# A nanobody against Bacteroidales 7,8-dihydroneopterin aldolase

The starting nanobody sat across a helix, the loop after it and the C-terminal strand of its target, 7,8-dihydroneopterin aldolase from Bacteroidales. All structures and binding outcomes here were computed, with no experiment behind them.

Target: MKTIEIALSDLHFHARHGVFKQENIVGNEFIVALNVRIPFTDGIDDDDLDATISYADLYDIIADEMKRPRKLLETVANDICLRICGKWPQILSGEITICKSTPPIPGITGSASVRLFF

Starting nanobody: QVQLQESGGGLVQAGDSLRLSCTTSGSTISFPVMGWFRQAPGEEREFGASISYEGYTAYADSVKGRFTISRDNAKNTVYLQMNSLKAEDTAVYYCAARYPVSERPGDGYPYWGQGTQVTVSS

Backbone model:
């Protein structure tokens, strides 16, 4: 089966996800990546907008969920996946990564991320 | 354990209609997405149609306008109404279901029925 991948990469958000009170007040920088796979159809050959998924619509769902503070990044990722899969049942599979750029862990010099396959 | 059971396949003539059904059991919740895939002899399995719990639908171009997917959430059943059948619709039709979360990349549909044969003679 021929498929096509639609991807959003390197999306930057300021958001207040986290288990610590300071994170919920000050916020952190997050980097989000999403990809989804759909069947390749004749509508793509015909330049039909309805043959694909608007990456603007995908972005709007991500942005909306990033506005609601959650304790767990896993929860944010799961909620995004539920909304995306529910709205576009043609999605065969996908992947979302949510990265906290500067996690509030003493001594850390890197980032922390969650990746969800769907 | 989750089981998907297809029914309604058979031998028909071109131009006829068939209705496939797929009932799920062994799940305590309704699946967010259910779909139908098909595989003709010697071919790769291809997407046919899918439907979300909320009622959004999607169709492969090869079946759009002729096939209609629907679901009855109370009965945990998904249907595929196949009209104006053609010889090229001859295939094993598989019901599939998914939760959004999967164990591995590219493994979006972990639950499959055993398939039902649809044969369309000219």
């Amino acid at each position: 089966m021929k498929t096509i991948e639609i991807a959003l990469s390197d999306l930057h958000f300021h958001a207040r996800h986290g288990v610590f009170k300071q994170e919920n007040i000050v916020g952190n920088e997050f980097i989000v990546a999403l990809n989804v796979r759909i069947p390749f159809t004749d509508g793509i050959d015909d330049d039909d907008l309805d043959a694909t998924i608007s990456y603007a619509d995908l972005y709007d769902i991500i942005a909306d969920e990033m506005k609601r503070p959650r304790k767990l990044l896993e929860t944010v990722a799961n909620d995004i996946c539920l909304r995306i899969c529910g709205k576009w049942p043609q999605i065969l599979s996908g992947e979302i990564t949510i990265c906290k750029s500067t996690p509030p862990i003493p001594g850390i010099t890197g980032s922390a991320s969650v990746r969800l396959f769907f | 354990q989750v089981q998907l059971q297809e029914s309604g396949g058979g031998l028909v003539q071109a131009g006829d209609s068939l209705r496939l059904s797929c009932t799920t059991s062994g799940s305590t919740i309704s699946f967010p997405v259910m779909g139908w895939f098909r595989q003709a002899p010697g071919e790769e399995r291809e997407f046919g149609a899918s439907i979300s719990y909320e009622g959004y639908t999607a169709y492969a171009d090869s079946v759009k306008g002729r096939f209609t997917i629907s679901r009855d959430n109370a009965k945990n059943t998904v249907y595929l109404q196949m009209n104006s059948l053609k010889a090229e619709d001859t295939a094993v039709y598989y019901c599939a279901a998914r939760y959004p979360v999967s164990e591995r990349p590219g493994d979006g549909y972990p639950y499959w029925g055993q398939g039902t044969q649809v044969t369309v003679s000219s």

Numbering is sequential along each chain, without an antibody scheme. CDR1 and CDR2 covered target C85 to Q90, CDR3 reached target C81, L82 and the strand at L116 to F118, and the framework added flanking contacts. Each mutant was compared with the reference, the best design up to that point.

## The helix and the strand edge

The first mutant combined V33I and Y56R. Binder V33 had touched target C85 and P89, while Y56 lay against target K87 and P89. Predicted binding was far worse than the reference's. I33 kept only C85, whereas R56 kept both neighbors and hydrogen-bonded to the K87 backbone. Trading a ring for a positive charge beside a lysine may have hurt, though neither mutation was tested alone.

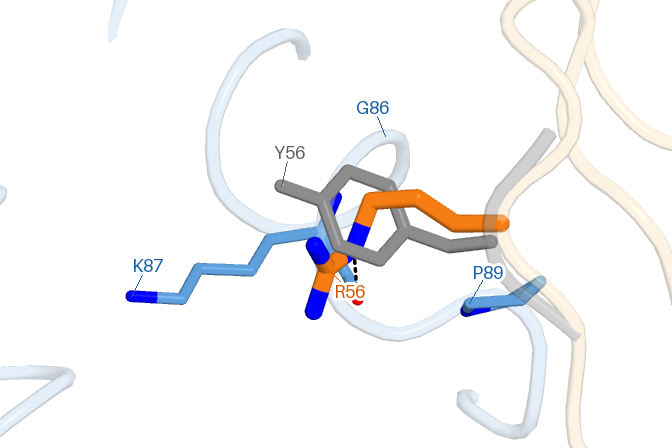
Y56R beside target G86, K87 and P89, with the old side chain gray, the new one orange and target residues blue. Each close-up shows one of several predicted models, with close polar atoms joined by dashes; only those that persist from model to model count as bonds in the text.

P100V changed a CDR3 proline resting on target C81 and L82. Once it was introduced, the nanobody became a tighter predicted binder and the new reference. V100 also reached target C85, suggesting that a branched hydrophobic side chain covered this helix patch more fully.

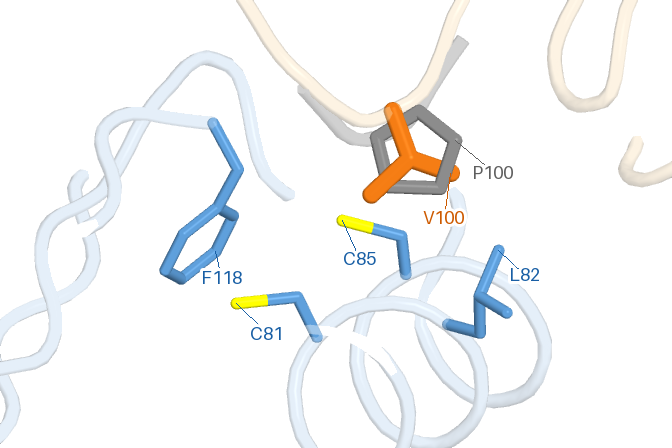
P100V with target C81, L82, C85 and F118.

Next came V33I with S102A. V33 now touched only target P89, while S102 paired backbone to backbone with target F117 and contacted F118. The computed verdict was stabilizing, and both mutations were carried forward. I33 reached target C85 as well, and A102 kept the pairing while adding nonpolar contact with F117. Either small hydrophobic gain could have been responsible.

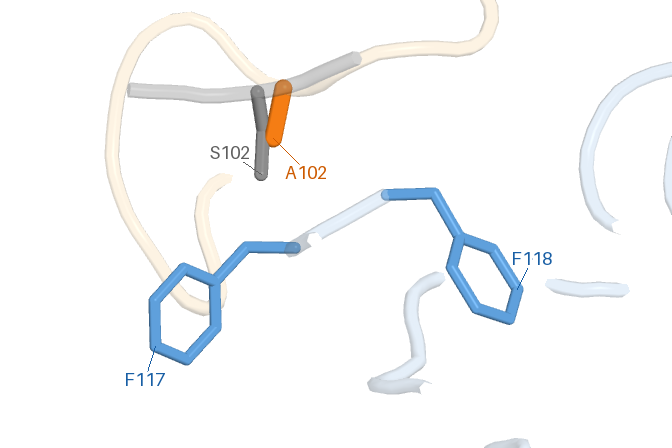
S102A with target F117 and F118.

V100P, R104E and G108A were then combined. V100 had covered target C81, L82 and C85, R104 had no lasting contact, and G108 grazed target L92 and S93. According to the model, the set likely diminished binding. A108 settled against L92 and E104 made no stable contact, but P100 lost C81, a plausible cost. Binder R98 also lost a hydrogen bond to the L92 backbone.

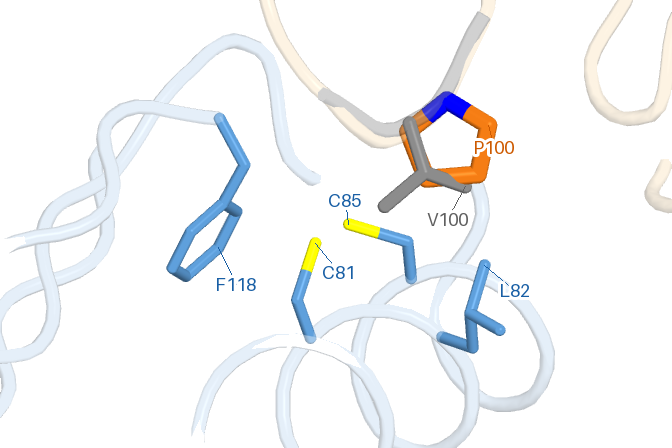
V100P with target C81, L82, C85 and F118.

## CDR2 on the target loop, and CDR3 beside it

S50K, I51Q and Y56W all fell in CDR2. S50 had hydrogen-bonded to the backbone of target P89 and Q90, I51 brushed P89, and Y56 leaned on K87 and P89. Given these mutations, predicted binding dropped sharply. The model could not place the nanobody reliably. A long lysine might not fit where serine approached the backbone so closely, but the cause was not isolated.

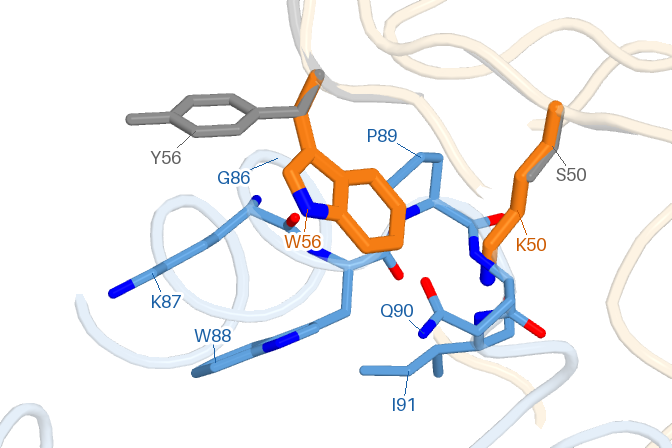
Y56W and S50K laid onto the earlier design's pose, with target G86 to I91.

V100P was also tried alone, replacing the valine on target C81, L82 and C85. With it present, the modelled hold on the target loosened. The C81 contact and R98's bond to target L92 disappeared again, so proline was enough to cause a loss in this background.

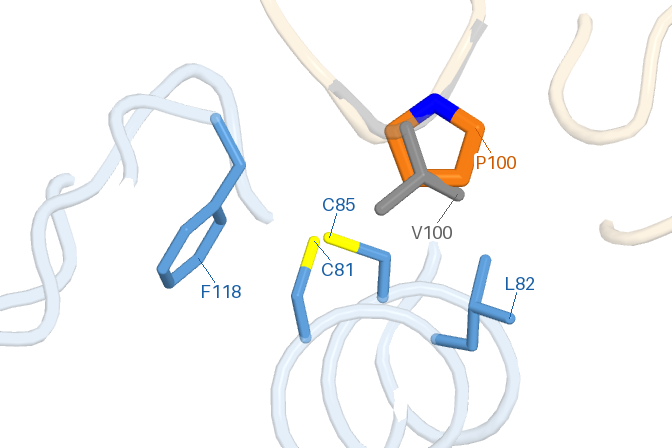
V100P alone, with target C81, L82, C85 and F118.

Another mutant paired V100P with G108A, changing the same helix contact and the glycine skimming target L92 and S93. Its predicted binding was worse than the reference's. A108 touched L92 without making up for proline. R98's bond survived this time, leaving the missing C81 contact as the likelier common cause.

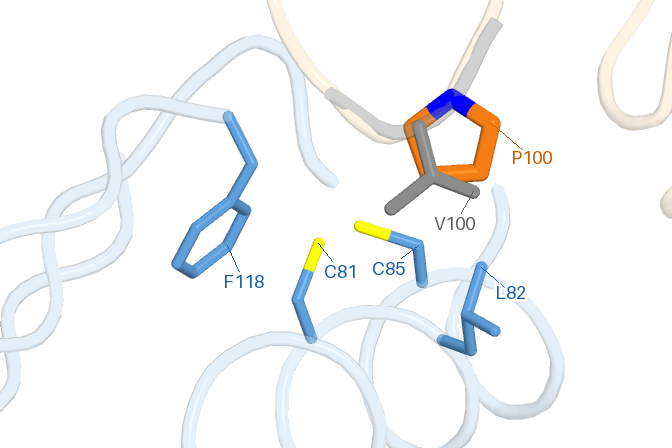
V100P from the double mutant, with target C81, L82, C85 and F118.

I33V, Y56A and A58W altered residues touching, respectively, target C85 and P89, K87 and P89, and Q90. Once they were in, the nanobody became a much weaker predicted binder. No trustworthy placement emerged. Removing the ring at 56 while adding a bulky one at 58 may have spoiled the fit around the target loop.

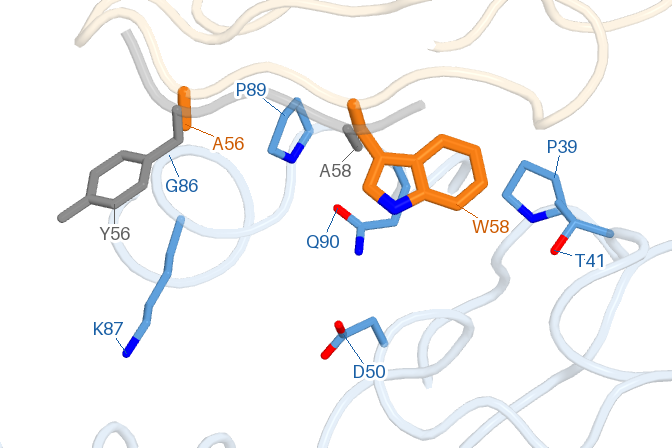
A58W and Y56A with target P39, T41, D50, G86, K87, P89 and Q90.

Y56F and P105Y changed the tyrosine on target K87 and P89 and the proline on target F117. The computed verdict was strongly destabilizing. Both replacements kept the same partners, so the contacts did not explain the result.

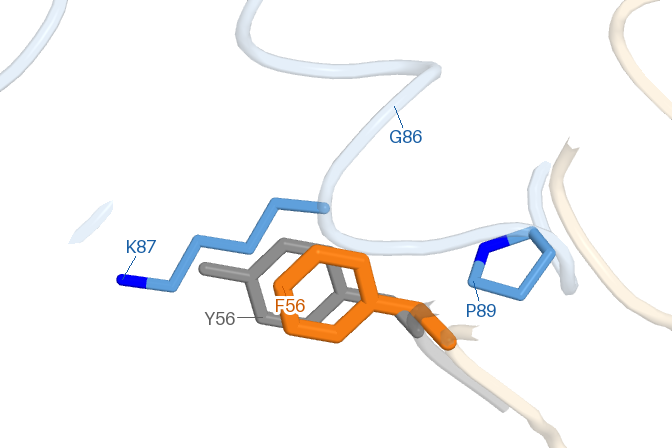
Y56F with target G86, K87 and P89.

S50M, R98F and A102I replaced three residues bonded to target backbone: S50 at P89 and Q90, R98 at I91 and L92, and A102 at F117. The model indicated that binding likely fell a long way. It found no dependable binding geometry. Methionine and phenylalanine cannot supply the old side-chain hydrogen bonds, and isoleucine may have crowded the strand pairing.

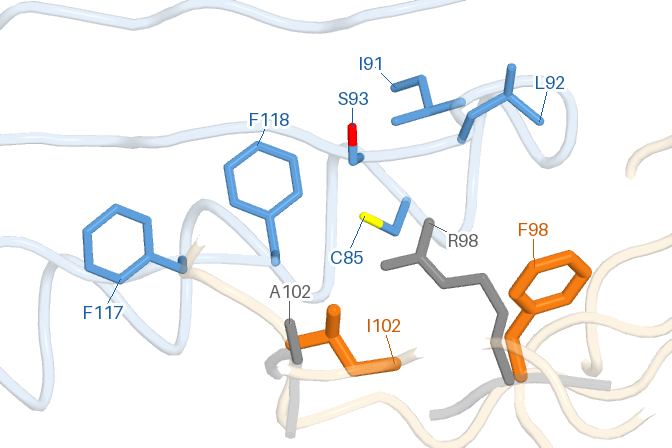
A102I and R98F laid onto the earlier design's pose, with target C85, I91, L92, S93, F117 and F118.

## CDR1 and the neighboring CDR2 turn

F31K and P32Y were combined with V100P. Neither CDR1 residue had a persistent target contact, while V100 covered target C81, L82 and C85. Predicted binding rose, and this mutant became the reference.

K31 and Y32 made no lasting contact either, P100 again lost C81, and I33 let go of C85. However, binder Y53 gained a hydrogen bond to the target L82 backbone and contact with C85, and binder S52 reached target P89. Since V100P alone had hurt, the CDR1 pair probably helped indirectly, perhaps by repositioning CDR2. Their separate contributions remained unknown.

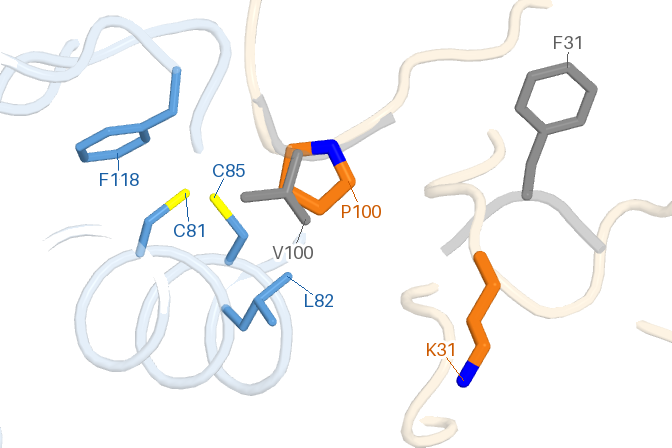
V100P and F31K, with target C81, L82, C85 and F118.

S52N and Y53P came next. S52 had hydrogen-bonded to the target G86 backbone, and Y53 to the backbone of L82 and G86 while lying against C85. With both mutations, the modelled hold loosened greatly. The complex could not be modelled with confidence. Proline lacks tyrosine's reach and hydrogen-bond donors, and it may also have distorted the turn.

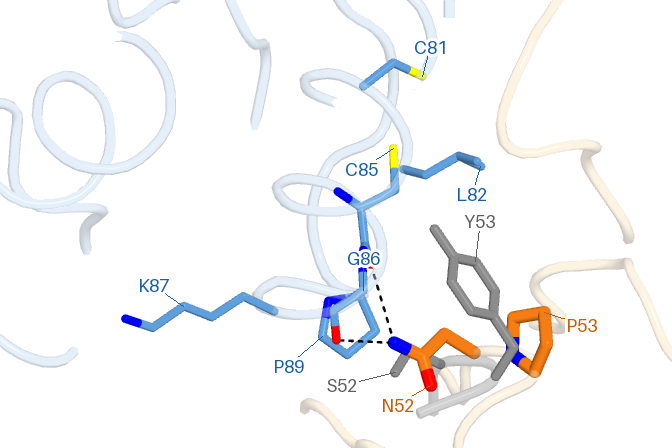
S52N and Y53P with target C81, L82, C85, G86, K87 and P89.

Y53G, Y56M and P105R replaced the tyrosine on the target helix, the tyrosine on target K87 and P89, and the proline on target F117. Computed binding was worse than the reference's. M56 and R105 kept the old partners, but G53 had no stable contact and R105 sat near target R115. Lost helix contact and charge repulsion could both have contributed.

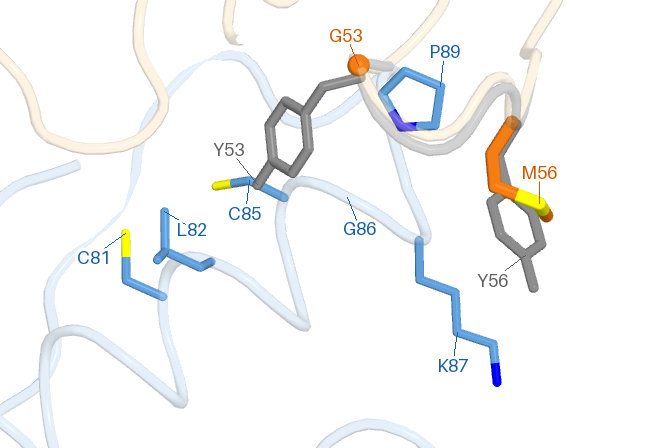
Y56M and Y53G with target C81, L82, C85, G86, K87 and P89.

I51L changed a residue that only brushed target P89. The nanobody became neither a tighter nor a weaker predicted binder, and the reference stayed. Leucine was just as peripheral, which probably explains why this conservative swap mattered so little.

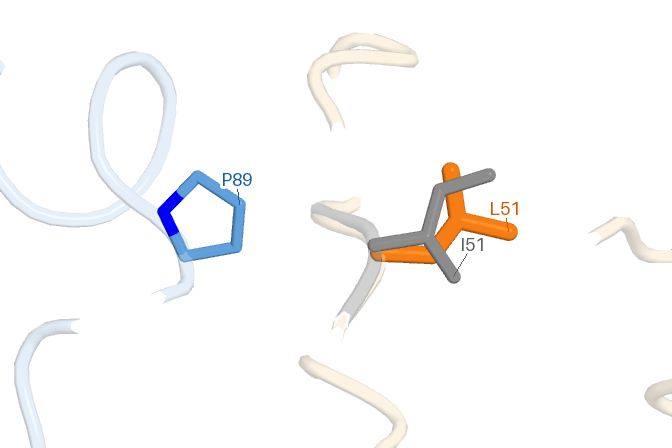
I51L with target P89.

## CDR2 and CDR3 along the target backbone

Y53F and R98Y changed the tyrosine bonded to the backbone of target L82 and G86 and the arginine bonded to that of I91. The predicted effect was strongly destabilizing. F53 still lay on the helix but lost its hydrogen bonds. Y98 touched target L92 and F118 and bonded to the F118 backbone, while binder A102 lost its pairing with F117, and P100 and V101 also shed contacts. The new ring may have pushed CDR3 out of position.

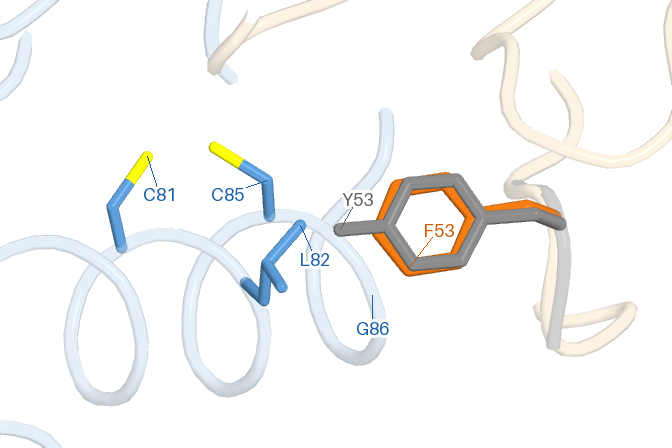
Y53F with target C81, L82, C85 and G86.

S50T, S52R and R98I altered the backbone-binding residues at target P89 and Q90, G86, and I91, respectively. By the model's account, they likely reduced binding severely. No reliable pose was obtained. Arginine was probably too large for the serine's place, and isoleucine offered no side-chain donor.

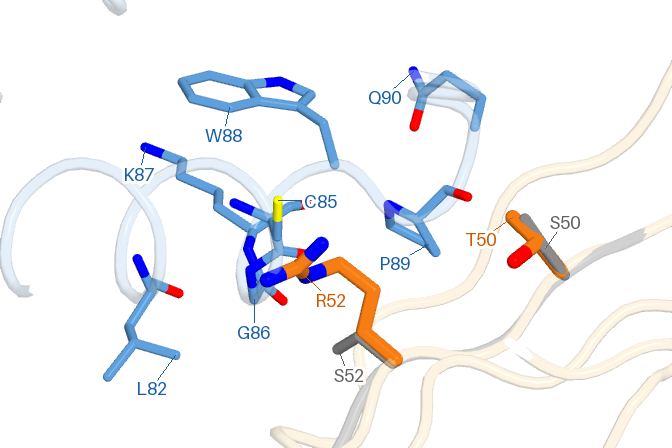
S52R and S50T laid onto the earlier design's pose, with target L82 and C85 to Q90.

S52G and P100K replaced the serine on target G86 and P89 and the proline on target L82 and C85. Predicted binding dropped steeply. G52 lost the hydrogen bond and merely grazed P89, while K100 kept only L82. The missing hydroxyl and a charge on a nonpolar patch were both plausible costs.

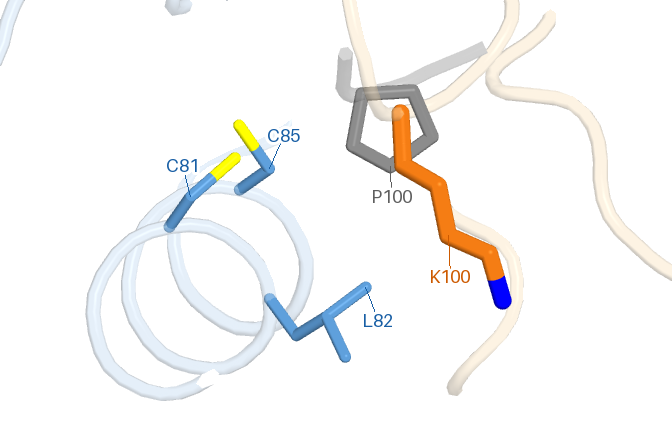
P100K with target C81, L82 and C85.

Y53V, Y56F and G108A changed the tyrosine on the target helix, the tyrosine on target K87 and P89, and the glycine near target L92 and S93. With these present, the modelled hold became far looser. F56 kept its partners and A108 touched L92, but V53 had no lasting contact. Losing Y53's interactions was a likely contributor, although Y56F had also appeared in an earlier large loss.

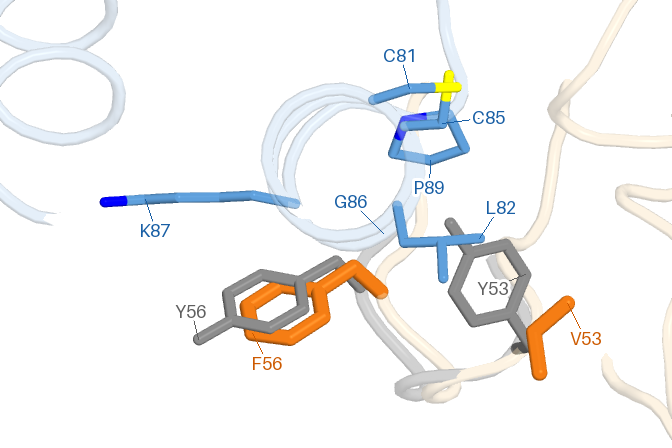
Y56F and Y53V with target C81, L82, C85, G86, K87 and P89.

## The whole interface

The best design carried F31K, P32Y, V33I and S102A, with position 100 back at proline. Its predicted binding was far better than the start's, and its interface was modelled with confidence.

Final nanobody: QVQLQESGGGLVQAGDSLRLSCTTSGSTISKYIMGWFRQAPGEEREFGASISYEGYTAYADSVKGRFTISRDNAKNTVYLQMNSLKAEDTAVYYCAARYPVAERPGDGYPYWGQGTQVTVSS

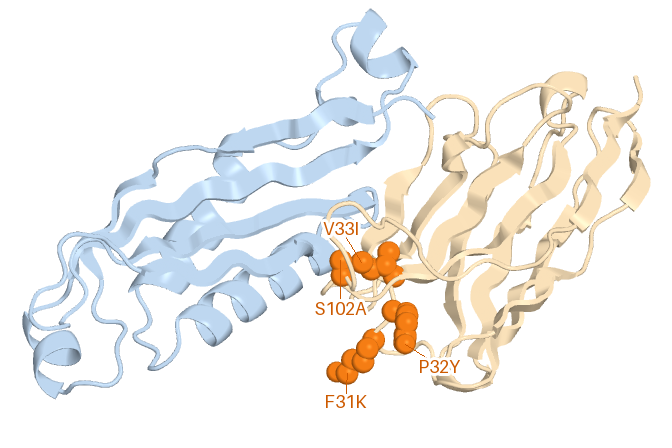
The final complex, with the target pale blue, the binder pale orange and side chains that differ from the start as orange spheres.

The predictions favored a binder that hydrogen-bonds to the target's exposed backbone from L82 to I91. That meant small hydroxyl side chains at binder 50 and 52, tyrosine at 53 and arginine at 98, with Y56 lying on target K87 and P89. Every mutant that altered one of these was predicted to bind worse, although each carried other mutations too.

The predictions also favored compact nonpolar contacts: I33 on target P89, valine or proline at 100 on the helix, and A102 paired with target F117. Valine beat proline with the original F31 and P32, but was not tried alongside K31 and Y32, which seemed to help without touching the target. The changes to avoid, judging from the combined mutants, were bulk at binder 50, 52, 58 or 102, loss of the backbone-binding donors, and positive charge at 56, 100 or 105.